A tryptophan sits on one helix of the target, a fungal cyclin-like domain-containing protein, with aliphatic and charged side chains nearby and a loop alongside. The binder is a 125-residue nanobody modelled against this surface. All structures and binding effects described here are computed predictions, and none is an experimental finding.

Target sequence: MTISTKPNNTQTKKVVYDPISLSEYSSDIYKYMKELEIKLLPDPNYVEHQQEVTWSARTILINWIAEVHWKFRMQPETLYLTVNIIDRFLSVKSIKLNKFQLLGLCSLLISAKYEETVVPSIKDLVYMVNNMYTNEEIIQAERCVLVLLGFDLGYPGPMNFLRRISKADGYDTKTRTLAKYLIEITLLDEHFINCPPSVIASAAVLLARKILFNDHNWVK

Starting nanobody: QVQLVESGGGSVQAGGSLRLSCAASGSVSSIKAMGWFRQAPGKEREGVAALNKRLGVAYYANSVKGRFTVSLDNAKNTVYLQMNSLKPEDTALYYCAAMNRDTFWVLGPSEYDYWGQGTQVTVSA

A model of the two together, with the target as the first chain:
Amino acid sequence: MTISTKPNNTQTKKVVYDPISLSEYSSDIYKYMKELEIKLLPDPNYVEHQQEVTWSARTILINWIAEVHWKFRMQPETLYLTVNIIDRFLSVKSIKLNKFQLLGLCSLLISAKYEETVVPSIKDLVYMVNNMYTNEEIIQAERCVLVLLGFDLGYPGPMNFLRRISKADGYDTKTRTLAKYLIEITLLDEHFINCPPSVIASAAVLLARKILFNDHNWVK
Amino acid sequence: QVQLVESGGGSVQAGGSLRLSCAASGSVSSIKAMGWFRQAPGKEREGVAALNKRLGVAYYANSVKGRFTVSLDNAKNTVYLQMNSLKPEDTALYYCAAMNRDTFWVLGPSEYDYWGQGTQVTVSA
Repeated sequence: MTISTKPNNTQTKKVVYDPISLSEYSSDIYKYMKELEIKLLPDPNYVEHQQEVTWSARTILINWIAEVHWKFRMQPETLYLTVNIIDRFLSVKSIKLNKFQLLGLCSLLISAKYEETVVPSIKDLVYMVNNMYTNEEIIQAERCVLVLLGFDLGYPGPMNFLRRISKADGYDTKTRTLAKYLIEITLLDEHFINCPPSVIASAAVLLARKILFNDHNWVK
Repeated sequence: QVQLVESGGGSVQAGGSLRLSCAASGSVSSIKAMGWFRQAPGKEREGVAALNKRLGVAYYANSVKGRFTVSLDNAKNTVYLQMNSLKPEDTALYYCAAMNRDTFWVLGPSEYDYWGQGTQVTVSA
């Protein structure tokens, strides 16, 4: 990374024309991501303000959402944004458990529209949930969630930070794959709700490296 | 390992009511959800109403909301389906089902491990 904290240094002409300008944009993008990841953190104690929703119910919902996400072959970014939306909604609004699945489904639809090239139709989603909700219920829930969140959907999930770490450090495929798995399992545990995605990604990479080093030693 | 026995089916005029019962026996402590499914001739089996035992929440297909009520008697391990304001389109073979999974797929027939033999409900115009 050729980014400097002192933008007046222009000694490297090649760097000034291409790498410095690109590096300046990369640094600004990273700083913006770091600001956004804090701004868009959910309340880690939101269950205290919920009358029916428990941490156990959240685990069941997120497992179910992950299954739906997998069935539609969606990108990992979509799953992380979905969970962020759910947690942020629950941070400011109390709901009944009979609407909890609807919250999950509409949050996934919102996330897919934001992250995916091909988005499941509402008809496909209704069929997937065995006609529990009408098209109109999903549309109205989607609008309610968007309005409540102020349309702030630019959550930089842990995968955005993992890609930057892997590019910078040159981690091999095994380390990246294990880190992705470690990041995914944090979705189920409410203790990570208040953890910035950059910290989750960094910790997952470090733990993945430690695990792979120990496995190599065990095999030897 | 779980056996399910339905009762209460029959014939009724449109606008009428029926109450279905499903008694569970065997390894009933492992059951996480119970539900009612139906299959009309030439159609796929569809979820009607289900109850997640741990969450205490009932779920309904849109076609029966406001007309049907699912309930559970834990002491008897029996789930009921109260069907009011019946329509000819409700005519089907009704099945009781149970599963050991704690999930939101409660109206999905593929998620259920145990099935009853079915009881016929016929609603005449």

Numbering runs sequentially along each chain, without an antibody scheme. At the start, the binder's CDR3 places F104 and W105 against that tryptophan, target W64. CDR2 lies beside them, and framework residues N62 and K65 reach the target's 131–137 stretch. Every replacement is in the binder, and each design is compared with the working design, the best one so far.

The L107P mutant looks like a large step backward in the predictions. Binder L107 rests against target loop residues N130 and M132, whereas the proline variant cannot be placed reliably. Proline shortens the side chain and restricts the backbone, and either could unsettle CDR3.

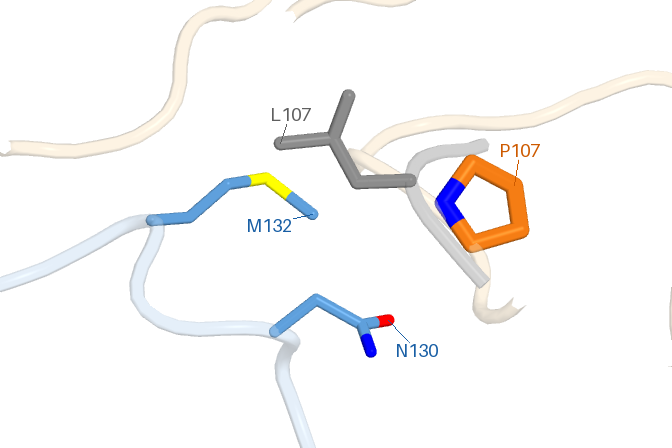
L107P near target N130 and M132, with the variant laid onto the earlier design's pose and the old side chain gray, the new one orange and target residues blue. Only one of the repeated predictions is pictured each time, with dashes for its possible hydrogen bonds; the discussion ignores those that don't recur across predictions.

For Y59N, the predicted outcome is a large loss of affinity. The CDR2 tyrosine lies against target M132, and with asparagine no dependable pose emerges. A small amide probably cannot replace an aromatic face against methionine.

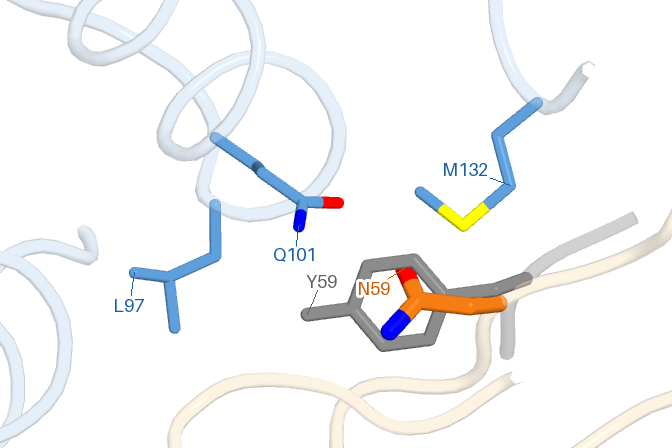
Y59N with target L97, Q101 and M132.

The R54K/F104Y variant is expected to gain a great deal of affinity and becomes the working design. Binder Y104 keeps the phenylalanine's packing against target I60, L61, W64 and Q101 and its backbone hydrogen bond to Q101, but leaves F100. K54 lacks the arginine's steady hydrogen bond to target S56, while binder L55 picks up target L97. These shifts do not clearly explain the gain, and neither replacement can be credited alone.

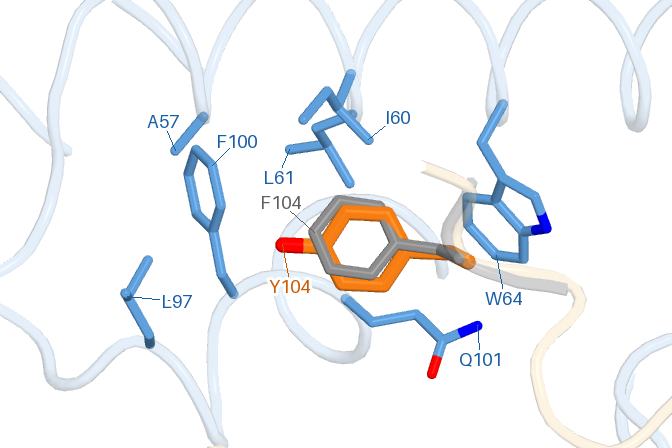
F104Y with target A57, I60, L61, W64, L97, F100 and Q101.

In the model, D102G looks like a major setback. Binder D102 leans on target I60, and the glycine variant has no trustworthy pose. Removing the side chain loses that contact and may also make CDR3 too flexible.

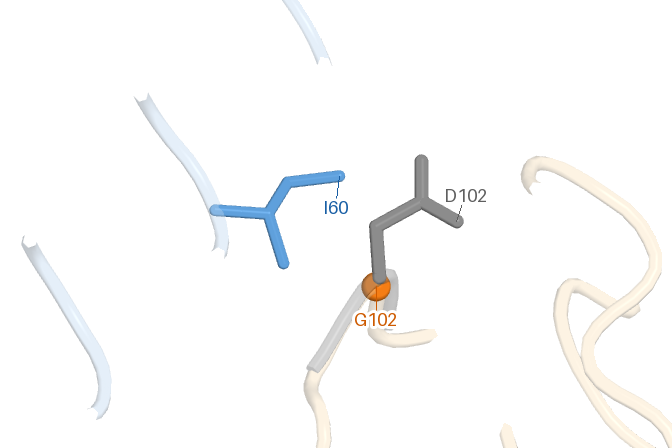
D102G with target I60.

For G108S/D113N, the prediction is a gain of affinity, and both replacements join the working design. Binder G108 makes a backbone hydrogen bond to target N130, which serine only grazes. Position 113 has no steady target contact either way. The salt bridge from binder R101 to target E67, seen at the start, reappears. Removing a negative charge might favor that pairing, but the cause is unresolved.

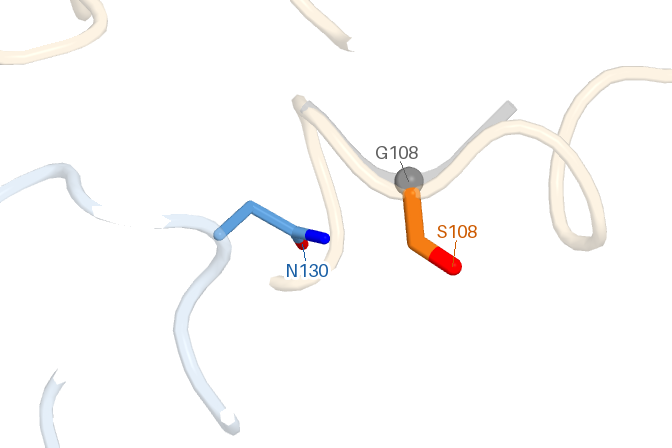
G108S with target N130.

The K54N variant is predicted to keep about the same affinity, so lysine stays. Binder K54 does hydrogen-bond to target S56 in this comparison, and asparagine makes no lasting contact. The bond seems to be intermittent and to contribute little.

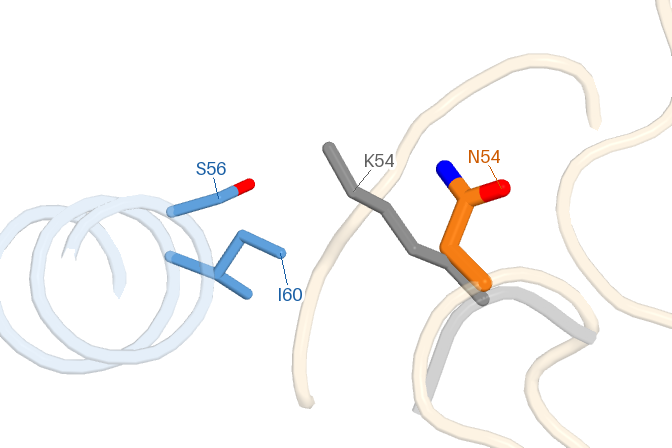
K54N with target S56 and I60.

Y104M looks like a wash in the predictions and is not carried forward. Methionine covers target I60, L61, W64 and Q101 as tyrosine does, keeps the backbone hydrogen bond and also reaches F100. This largely nonpolar patch apparently accepts a long, flexible side chain in place of a ring.

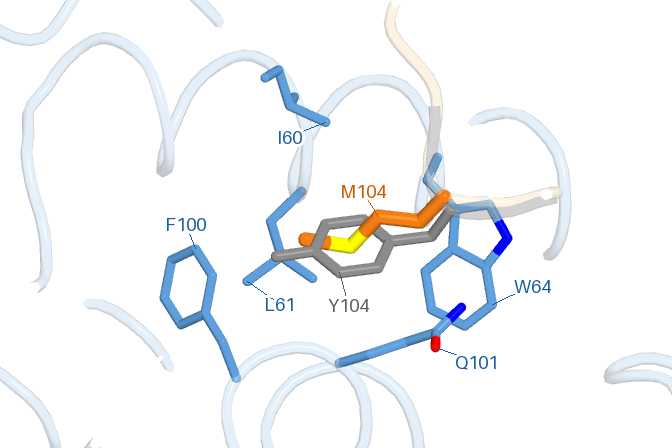
Y104M with target I60, L61, W64, F100 and Q101.

For T103S/L107F, the computed outcome is a steep loss of affinity. Binder T103 brushes target I60, W64 and E67, and serine loses that light contact. F107 meets target N130 and M132 just as leucine does. The missing methyl group or the bulkier ring could be responsible, and the contacts do not settle which.

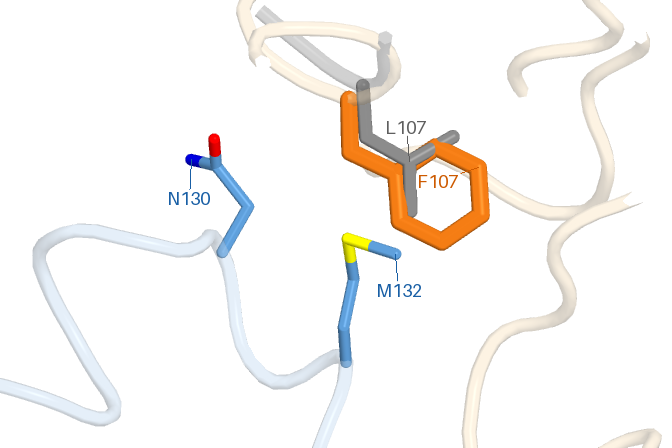
L107F with target N130 and M132.

The R101T variant is expected to lose affinity. Binder R101 forms a salt bridge with target E67, while the short, neutral threonine makes no steady contact. The lost charge pair is the likely cause.

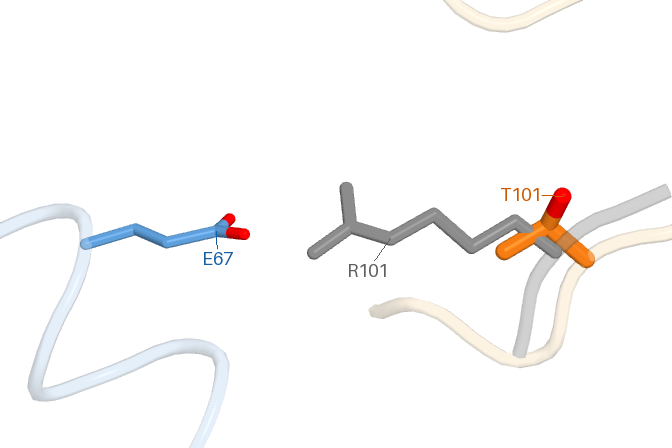
R101T with target E67.

As modelled, W105L looks like a big step backward. The binder's tryptophan spreads across target W64, E67, V68, K71 and M128 and hydrogen-bonds to E67. With leucine, the complex has no reliable arrangement. Leucine is hydrophobic too, so the indole's breadth and its NH donor probably both matter.

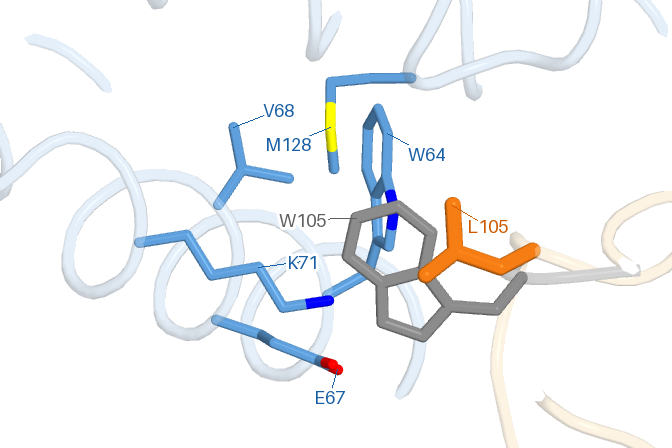
W105L with target W64, E67, V68, K71 and M128.

For Y104I/S108H, the predicted result is a severe loss of affinity. Binder Y104 lies in the patch around target W64 and S108 skims target N130, but the double variant cannot be positioned with confidence. Isoleucine's branching near the backbone may fit poorly, or histidine may crowd the target loop. Their effects cannot be separated.

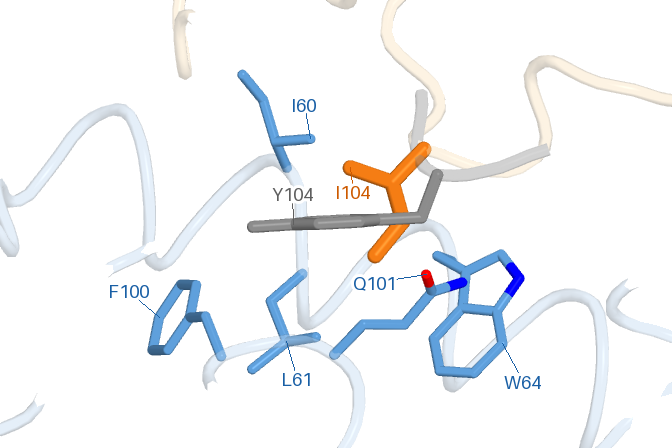
Y104I with target I60, L61, W64, F100 and Q101.

The N52M variant is predicted to gain affinity and becomes the working design. Asparagine at this CDR2 position has no steady target contact, whereas methionine just reaches target I60. Binder Y104 meanwhile loses its backbone hydrogen bond to target Q101. Extra nonpolar surface beside I60 may help, though so light a touch is only a partial explanation.

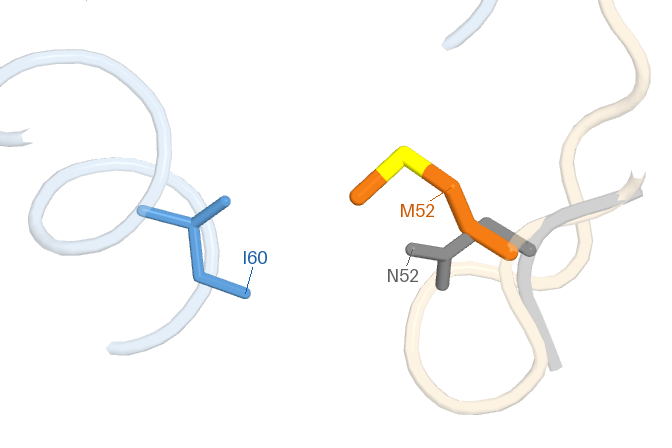
N52M with target I60.

W105E/L107F looks far worse in the model. Binder E105 packs against and hydrogen-bonds to target W64 and forms a salt bridge with K71. However, it gives up the tryptophan's contacts with V68 and M128 and brings a like charge close to E67. F107 retains target N130 and M132, while binder N62 loses backbone-directed hydrogen bonds to target N131 and Y133. The new salt bridge evidently does not offset the other changes, and either replacement may contribute to the loss.

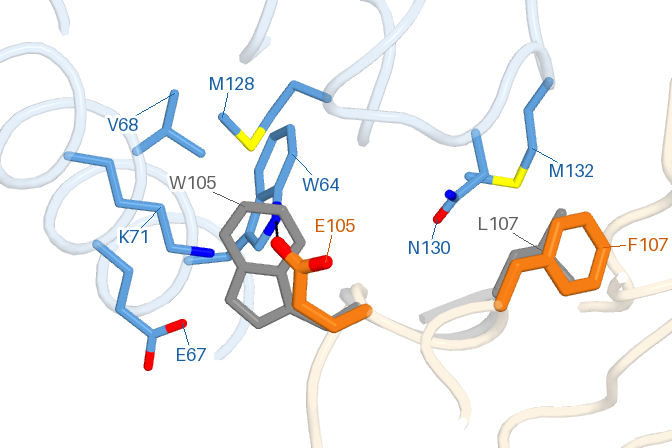
W105E/L107F with target W64, E67, V68, K71, M128, N130 and M132.

For L55I/W105V, the prediction is a large drop in affinity. Binder I55 keeps target A57 but loses I60 and L97, and V105 retains only W64 from the tryptophan's footprint. Binder N62 also loosens its hold on target N131 and Y133. New contacts form from binder M52, Y59 and Y104 to target I60, N98 and A57, respectively, without making up the difference. The result is consistent with a need for bulk at 105, although L55I may share the cost.

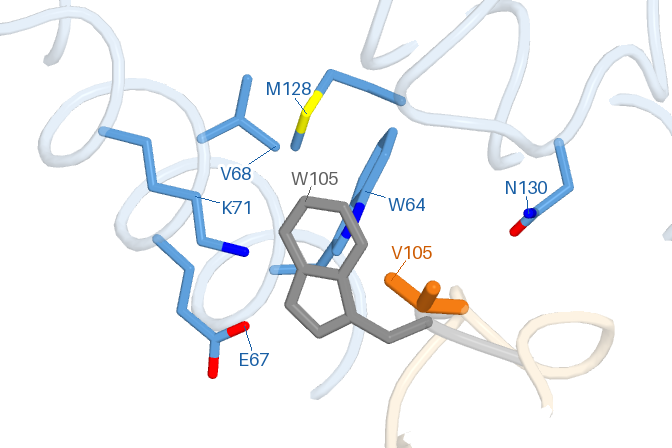
W105V with target W64, E67, V68, K71, M128 and N130.

The R101K/Y104F variant is expected to hold roughly the same affinity, and the working design is unchanged. Binder K101 preserves the salt bridge to target E67. F104 keeps the tyrosine's packing, adds target F100 and restores the backbone hydrogen bond to Q101. Binder Y59 gains contacts with target N98 and Q101, while N62 loses hydrogen bonds to the target's N131 and Y133 backbone. Both replacements conserve the side chain's character, and the gains and losses may cancel.

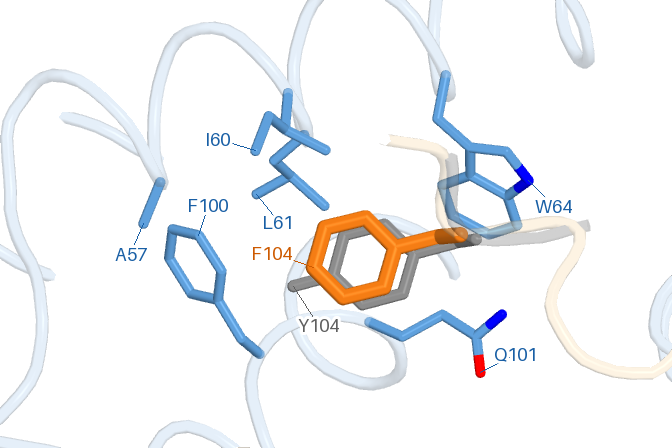
Y104F with target A57, I60, L61, W64, F100 and Q101.

The best design overall carries N52M/R54K/F104Y/G108S/D113N. It is predicted to bind far better than the starting nanobody, with a confidently modelled interface.

Final nanobody: QVQLVESGGGSVQAGGSLRLSCAASGSVSSIKAMGWFRQAPGKEREGVAALMKKLGVAYYANSVKGRFTVSLDNAKNTVYLQMNSLKPEDTALYYCAAMNRDTYWVLSPSEYNYWGQGTQVTVSA

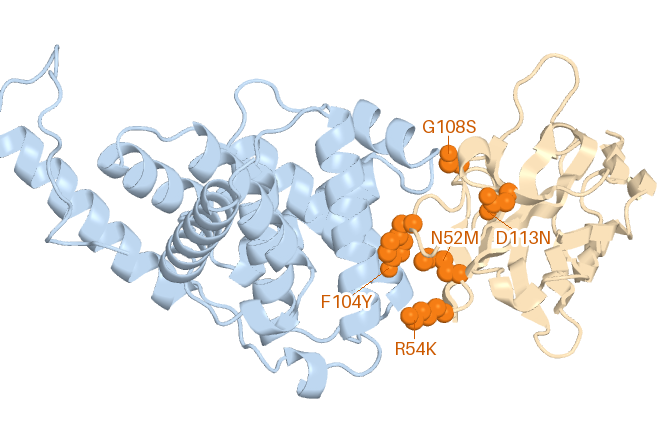
The final complex, with the target pale blue, the binder pale orange and side chains that differ from the start as orange spheres.

Against this target, the predictions favor a CDR3 that covers the helical surface around W64. Binder position 105 wants tryptophan, spanning target W64, V68, K71 and M128 and hydrogen-bonding to E67. Position 104 suits a large, mostly nonpolar side chain (tyrosine, phenylalanine or methionine) against target I60, L61 and W64. Position 101 favors a long positive side chain facing target E67.

Around that core, the models favor binder Y59 and L107 against target M132, and D102 and M52 beside target I60. Framework residues N62 and K65 hold the target's 131–137 stretch, though neither is varied here. Binder position 54 is comparatively tolerant.

The predictions argue against smaller or acidic side chains at binder 105, a short neutral one at 101, glycine at 102, asparagine at 59 and proline at 107. F107, I104, H108, S103 and I55 also deserve caution, although each appears only in paired replacements.